# Fitting an antibody to an HMA domain-containing protein

The antibody Fv studied here covers a patch of strands, neighbouring loops and a helical surface on its target, an HMA domain-containing protein.

Target sequence: MKTILVFKTSVWGESQVRQLRPLLNQLVNKDGCWNFDLEDCDNILRVETQAVQAPSIASLLHSNGFHCEELH

Starting antibody: VH: QVQLVQSGAEVKKPGASVKVSCKASGYTFLAFNIHWVRQAPGQGLEWVGWINPLRDNTFYAQKFRGRVTMTRDTSISTAYMELSRLRSDDTAVYYCARFGNEGYQVIQGLAPWGRGTLVTVSS VL: QAVLTQPPSVSGAPGQRVTISCTGSSSNIGEGHDVHWYQQLPGTAPKLLIYEDDERPSGVPDRFSGSKSGTSASLAITGLQAEDEADYYCQSRGDNRRQRVFGGGTQLTVL

Backbone model:
Amino acid sequence: MKTILVFKTSVWGESQVRQLRPLLNQLVNKDGCWNFDLEDCDNILRVETQAVQAPSIASLLHSNGFHCEELH
Amino acid sequence: QVQLVQSGAEVKKPGASVKVSCKASGYTFLAFNIHWVRQAPGQGLEWVGWINPLRDNTFYAQKFRGRVTMTRDTSISTAYMELSRLRSDDTAVYYCARFGNEGYQVIQGLAPWGRGTLVTVSS
Amino acid sequence: QAVLTQPPSVSGAPGQRVTISCTGSSSNIGEGHDVHWYQQLPGTAPKLLIYEDDERPSGVPDRFSGSKSGTSASLAITGLQAEDEADYYCQSRGDNRRQRVFGGGTQLTVL
Repeated sequence: MKTILVFKTSVWGESQVRQLRPLLNQLVNKDGCWNFDLEDCDNILRVETQAVQAPSIASLLHSNGFHCEELH
Repeated sequence: QVQLVQSGAEVKKPGASVKVSCKASGYTFLAFNIHWVRQAPGQGLEWVGWINPLRDNTFYAQKFRGRVTMTRDTSISTAYMELSRLRSDDTAVYYCARFGNEGYQVIQGLAPWGRGTLVTVSS
Repeated sequence: QAVLTQPPSVSGAPGQRVTISCTGSSSNIGEGHDVHWYQQLPGTAPKLLIYEDDERPSGVPDRFSGSKSGTSASLAITGLQAEDEADYYCQSRGDNRRQRVFGGGTQLTVL
């Protein structure tokens, strides 16, 4: 059963999304999906996944210089 | 299989309200924003606003603030747009469209689109 | 308010190449925001044709291509066919990144 993980981030632009795309694609892979809602003032990342854990997403963004805080 | 099915055509008098529905299927409704776009007869596309169905937050074009309300019912994967105090120049086809994409990749575009709902405002 | 300017109409003969421009400003396209293109056949809903400036969704032929430079974007159609007769809209973010803005649309006629 897939779940949706939700994060507040500091990713605000399409070029930053494009920077993260290969990394997020590798982490989430073709069995899930992810997208940024950059229209949201909190720069929301949504991740639909069966297996990926929230700390892995947060660590990926942090290691690339972005803030990432899971929302519940 | 991803599709957005909209409610049928409406005829309204000036001053009334209309509520258009947009039922999503074939994807996870909560994972993507729904945008509303209208097109008056013989005119171009005009963006009305968006709703994030997960967070239930919205953003509207300045022209429609105070008259438009976008809502959703997550139990039936349906988004709604209500436009109040209708005028004759609100006559248009109203489209819903999903922003985002399938799978492990994000596409920053509107797809798919509903077939549109004609709203006619005449006295 | 952000404005994306397109020519009202363009035309071409079958087999030819046409281009459709989408001109914004330094505060929208010039900020590097992605430009998307939509095709609207007569009597139908718009369909996503090009996203992220130059990417094609599955099912869109490679004779459609997009580009962006400075404050402008361009849609090119090569090998023009009768079924390409449609309205074409560009779209990007407005001056407020939370907004979306469409160009005024371009009517393509195939002669």

All structures and effects on binding are a prediction model's estimates, not measurements. Numbering is sequential along each chain. Antibody residues are marked heavy-chain or light-chain, and unmarked residues are the target's. Each candidate is built on and compared with the current lead, initially the starting antibody.

## The helical surface and acidic loop

Candidate 1 combines heavy-chain p.Tyr104Leu and light-chain p.Asp34Ala. The tyrosine rests against Asn25, Asn29 and Lys30, its backbone hydrogen-bonding to Trp34. The aspartate salt-bridges Arg18 beside like-charged Glu14. Does the antibody become less sticky?

Result: Yes, it is predicted to be less sticky. Leucine keeps the packing without the Trp34 bond, and alanine loses the salt bridge. Either loss could be responsible.

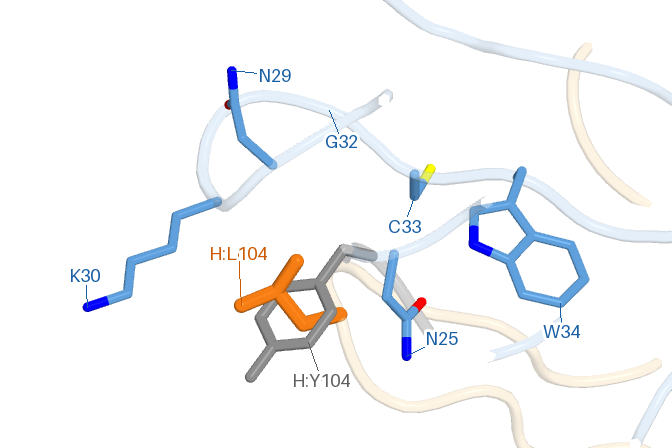
Heavy-chain p.Tyr104Leu near Asn25, Asn29, Lys30 and Trp34, with the old side chain gray, the new one orange and target residues blue. Each close-up shows one of several predicted models, with close polar atoms joined by dashes; the text goes by what most predictions agree on, which may be fewer bonds.

Candidate 2 pairs heavy-chain p.Leu54Arg with light-chain p.Glu52Asp. The leucine touches Val6, and the glutamate salt-bridges Arg21. How does this look for binding?

Result: Poor; predicted binding deteriorates. Arginine only grazes Val6 and His72, and aspartate brushes Arg18. Charge probably suits Val6 poorly, and the shorter acid may not reach Arg21.

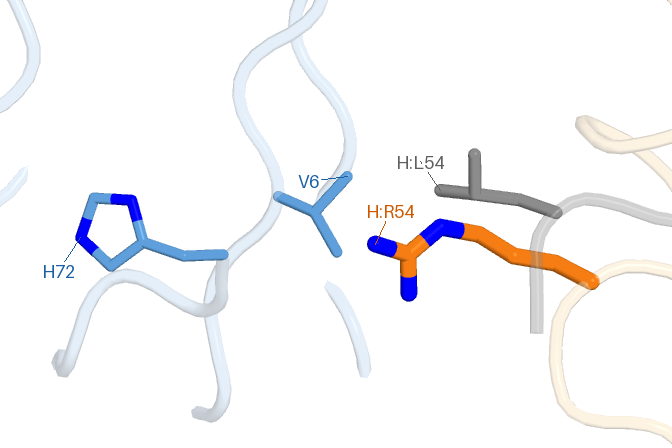
Heavy-chain p.Leu54Arg near Val6 and His72.

Candidate 3 carries light-chain p.Arg98Asn. The arginine lies against Glu39 and hydrogen-bonds to its backbone. Does the swap leave binding unchanged?

Result: Yes, predicted binding is about the same, and the lead stays. Asparagine keeps the hydrogen bond, suggesting that the lost packing matters little.

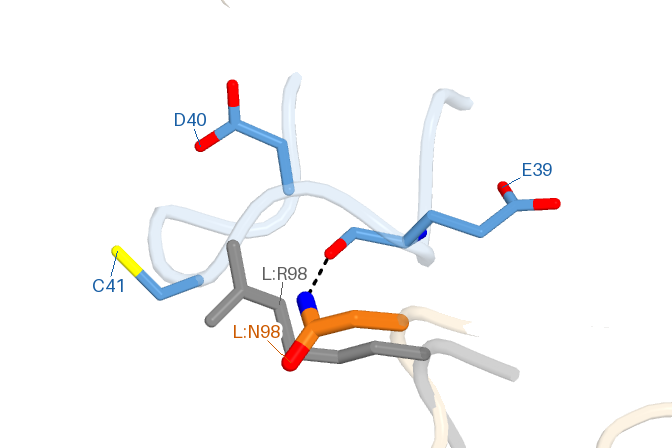
Light-chain p.Arg98Asn near Glu39, Asp40 and Cys41.

Candidate 4 combines heavy-chain p.Glu102Arg, where glutamate grazes Cys33, with light-chain p.Asp34Tyr, where aspartate pairs with Arg18. What is the effect on affinity?

Result: Computed affinity decreases. Neither new residue holds a lasting contact, and Glu14 loses its bonds to light-chain His33 and Arg93. A disturbed grip on the helix is a plausible cause.

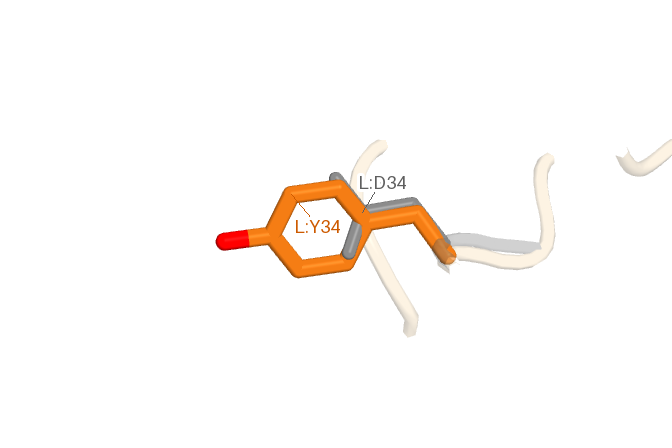
Light-chain p.Asp34Tyr, with the old binder laid onto the new pose and no target residue close enough to draw.

Candidate 5 makes light-chain p.Asp34Phe and p.Arg100His, at residues that salt-bridge Arg18 and Glu39 respectively. Is the pair affinity-enhancing, affinity-reducing or affinity-neutral?

Result: Affinity-reducing, in the model. Phenylalanine leans on Glu14 and Arg18, while histidine hydrogen-bonds to Glu39. These contacts probably cannot replace the charge pairs.

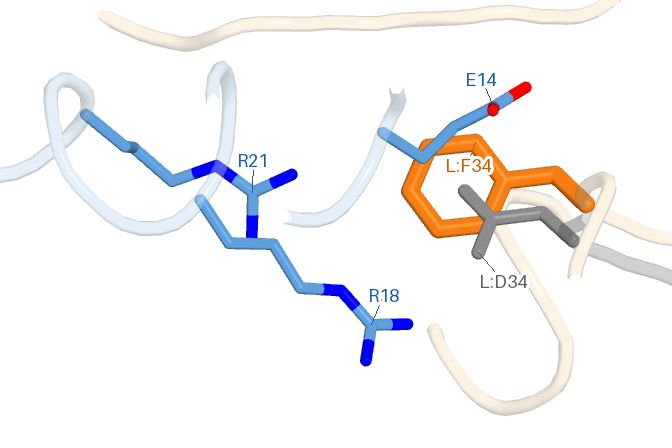
Light-chain p.Asp34Phe near Glu14, Arg18 and Arg21.

Candidate 6 joins heavy-chain p.Asn33Glu and light-chain p.Arg97Lys. The asparagine hydrogen-bonds to Asp37 and Arg46, the arginine to Asn43 and the Leu38 backbone. Does this variant lose affinity?

Result: Yes, predicted affinity falls. Glutamate sits near Asp37 and Glu39, where repulsion is likely. Lysine switches to the Trp12 backbone, which may also contribute.

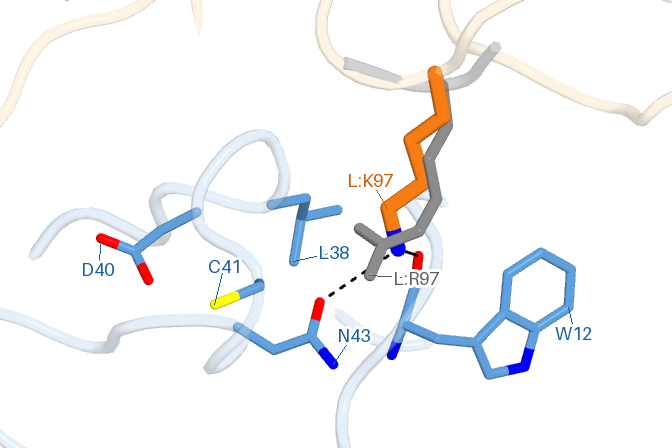
Light-chain p.Arg97Lys near Trp12, Leu38 and Asn43.

Candidate 7 changes the same asparagine through heavy-chain p.Asn33Asp and adds light-chain p.Arg98Tyr, where arginine holds the Glu39 backbone. Does the antibody become less sticky?

Result: Yes, far less sticky by prediction. Aspartate salt-bridges Arg46 but brings negative charge close to Asp37 and Glu39, again suggesting repulsion. Tyrosine touches Glu39 and Cys41 without the backbone bond, so it may share the blame.

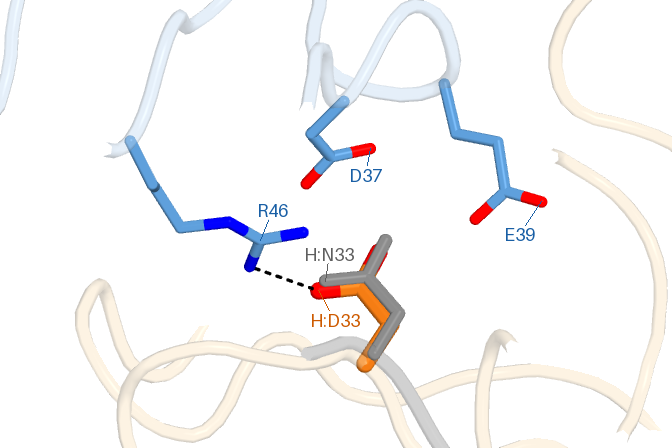
Heavy-chain p.Asn33Asp near Asp37, Glu39 and Arg46.

## Around the CDR3 loops

Candidate 8 combines heavy-chain p.Asn101Arg and light-chain p.Arg93Phe. The asparagine has no lasting target contact, while the light-chain arginine salt-bridges Glu14 and touches Leu38. How does this look for binding?

Result: Promising: predicted binding improves, and both swaps enter the current lead. The new arginine hydrogen-bonds to the Gly32 backbone and rests on Cys33, while phenylalanine lies against Glu14. Heavy-chain Tyr104 also gains a backbone-to-backbone bond with Trp34. Better anchoring along this strand may explain the gain, though neither swap is tested alone.

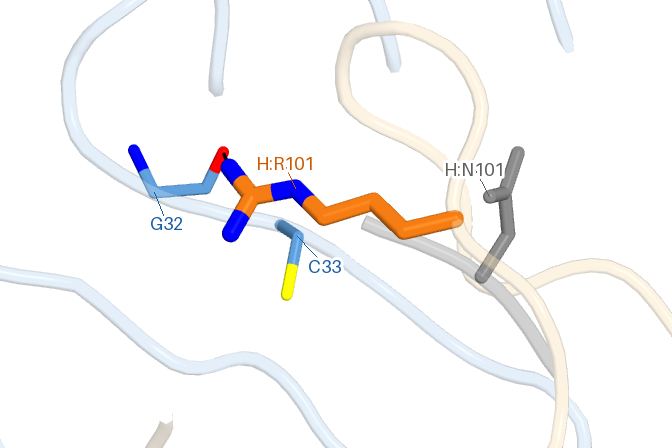
Heavy-chain p.Asn101Arg near Gly32 and Cys33.

Candidate 9 makes heavy-chain p.Ala31Asp and p.Tyr104Trp. The alanine skims Ile4, Asn35, Arg46 and Glu48. The tyrosine covers Asn25, Asn29 and Lys30 and pairs backbones with Trp34. Is binding unchanged?

Result: No, predicted binding drops sharply. The model cannot place the antibody reliably, so there are no contacts to interpret. An acid near Glu48 or an oversized ring could be responsible.

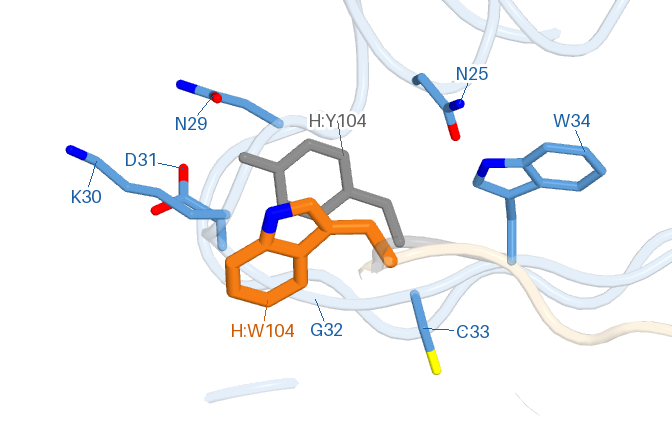
Heavy-chain p.Tyr104Trp near Asn25, Asn29, Lys30 and Trp34.

Candidate 10 carries light-chain p.Asp95Ser, at an aspartate with no persistent target contact. What is the effect on affinity?

Result: None is discernible in the prediction, and the swap is not kept. Serine also stays clear of the target, which probably explains why.

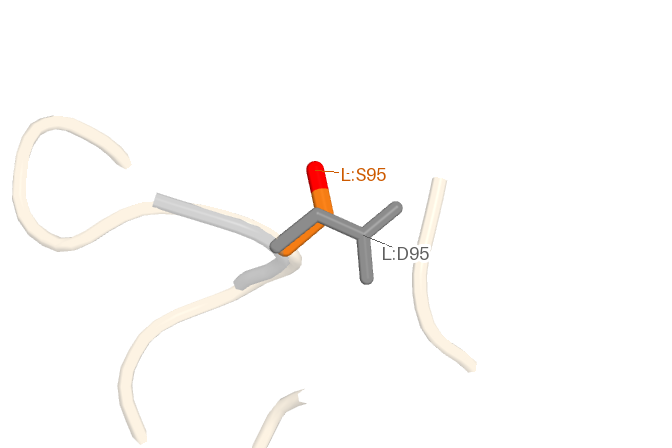
Light-chain p.Asp95Ser, with no target residue close enough to draw.

Candidate 11 carries heavy-chain p.Val106Thr. The valine pairs backbones with Trp34 and nestles against Trp34 and Asn35. Is the swap affinity-enhancing, affinity-reducing or affinity-neutral?

Result: Affinity-reducing, as modelled. Threonine keeps the backbone pairing and hydrogen-bonds to Asn35, but loses the Trp34 packing. A hydroxyl seems a poor substitute for a methyl group beside this aromatic residue.

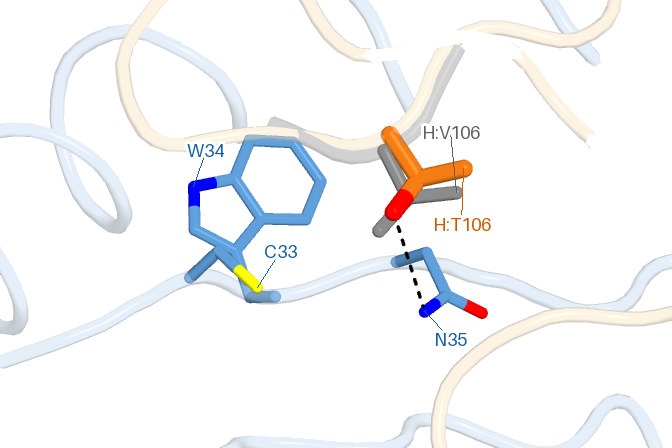
Heavy-chain p.Val106Thr near Cys33, Trp34 and Asn35.

## The strand surface and interface rim

Candidate 12 carries heavy-chain p.Leu30Trp. The leucine's backbone hydrogen-bonds to Arg46. Does this variant lose affinity?

Result: Yes, a large loss is predicted. Tryptophan keeps that bond and adds contact with Ile4, so the contacts do not explain the decline.

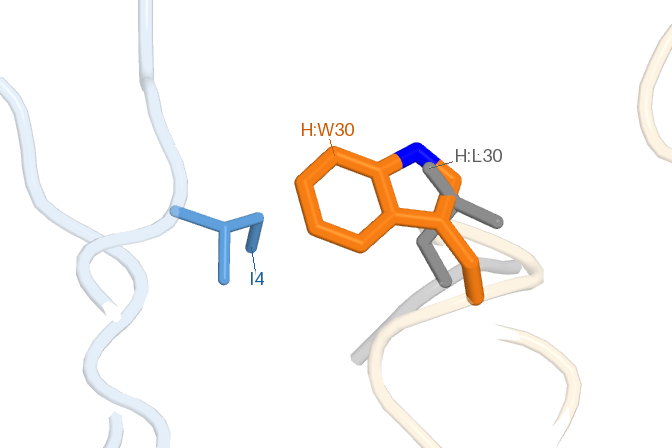
Heavy-chain p.Leu30Trp near Ile4.

Candidate 13 carries heavy-chain p.Ala31Met. The alanine only just reaches Ile4, Asn35, Arg46 and Glu48. Does the antibody become less sticky?

Result: No, it is predicted to become much stickier, and this candidate becomes the current lead. Methionine settles against Ile4, Cys33, Trp34, Arg46, Val47 and Glu48, its backbone hydrogen-bonding to Arg46. Its flexible, nonpolar side chain appears to fill space over the strands that alanine leaves empty.

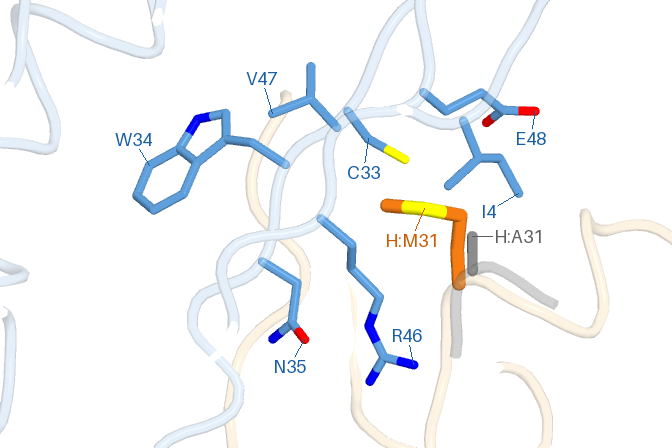
Heavy-chain p.Ala31Met near Ile4, Cys33, Trp34, Arg46, Val47 and Glu48.

Candidate 14 carries light-chain p.Arg98Lys. In the current lead, this arginine merely brushes Glu39. How does the swap look for binding?

Result: Poor; modelled binding deteriorates, although lysine sits against Glu39. The cause may be indirect: heavy-chain Met31 loses its Trp34 packing, and heavy-chain Asn33 its hydrogen bond to Glu39.

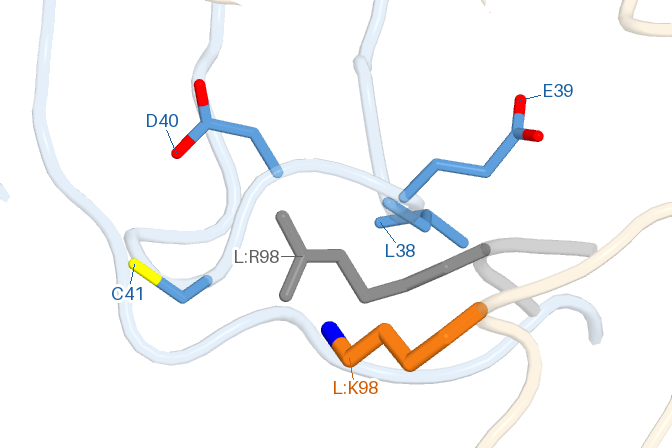
Light-chain p.Arg98Lys near Leu38, Glu39, Asp40 and Cys41.

Candidate 15 combines heavy-chain p.Thr28Ile and p.Val106Leu. The threonine hydrogen-bonds to Glu48, and the valine fits against Trp34 and Asn35. Do the swaps leave binding unchanged?

Result: No, predicted binding falls steeply. Isoleucine touches Glu48 but lacks the hydroxyl to bond with it. Leucine keeps the backbone pairing with Trp34 but, like threonine in candidate 11, loses the packing there. Either loss could matter.

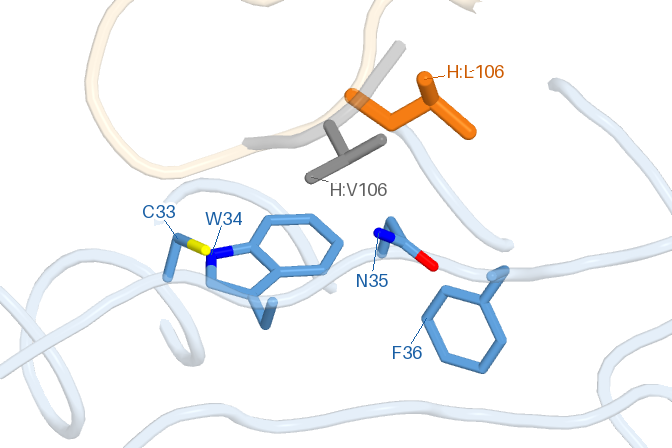
Heavy-chain p.Val106Leu near Cys33, Trp34, Asn35 and Phe36.

Candidate 16 carries light-chain p.His33Ser, at a histidine that now only grazes Glu14. What is the effect on affinity?

Result: Computed affinity is about the same, so the lead stays. Serine's contact with Glu14 is similarly faint, suggesting that this position contributes little.

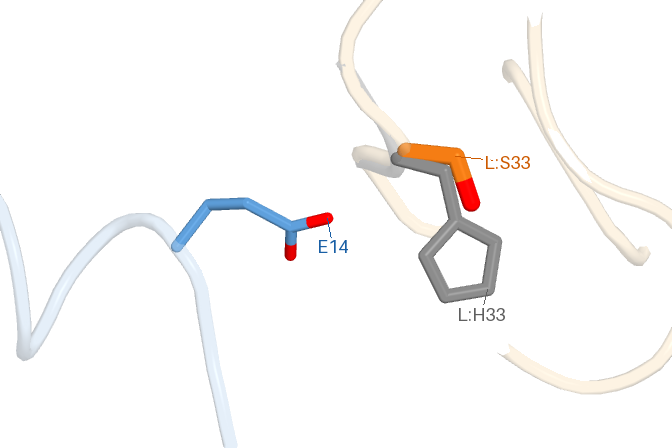
Light-chain p.His33Ser near Glu14.

## The whole interface

The best design is candidate 13, carrying heavy-chain p.Ala31Met and p.Asn101Arg with light-chain p.Arg93Phe. It is predicted to bind far better than the starting antibody, with a confidently modelled interface.

Final antibody: VH: QVQLVQSGAEVKKPGASVKVSCKASGYTFLMFNIHWVRQAPGQGLEWVGWINPLRDNTFYAQKFRGRVTMTRDTSISTAYMELSRLRSDDTAVYYCARFGREGYQVIQGLAPWGRGTLVTVSS VL: QAVLTQPPSVSGAPGQRVTISCTGSSSNIGEGHDVHWYQQLPGTAPKLLIYEDDERPSGVPDRFSGSKSGTSASLAITGLQAEDEADYYCQSFGDNRRQRVFGGGTQLTVL

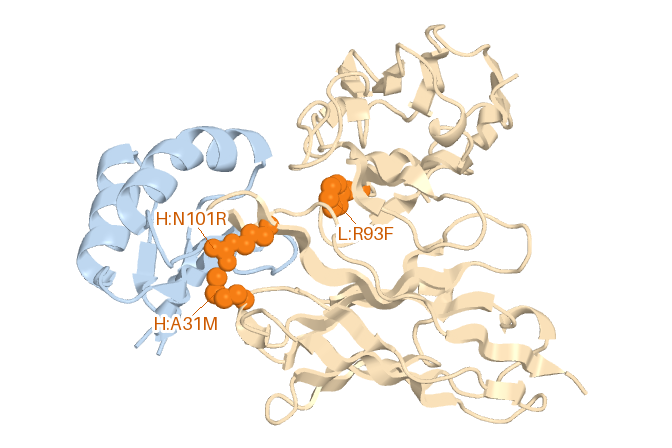
The final complex, with the target pale blue, the antibody pale orange and side chains that differ from the start as orange spheres.

On the strands, the predictions favor a flexible, nonpolar methionine at heavy-chain position 31 and a compact valine at heavy-chain position 106, against Trp34. Single swaps support both.

Evidence from paired swaps is less certain. It favors heavy-chain Arg101 together with light-chain Phe93, and keeping heavy-chain Thr28 for its hydroxyl, heavy-chain Leu54 for nonpolar contact and heavy-chain Tyr104 for packing and backbone bonding. The acidic loop appears to prefer neutral, polar heavy-chain Asn33 and positive light-chain Arg100, alongside the untested salt bridges of heavy-chain Arg55. The helix's Arg18 and Arg21 are matched by acidic light-chain Asp34 and Glu52.

The predictions discourage tryptophan at heavy-chain position 30, threonine at heavy-chain position 106 and lysine at light-chain position 98. More tentatively, they argue against acids at heavy-chain positions 31 and 33, and against giving up the salt bridges to Arg18 and Arg21.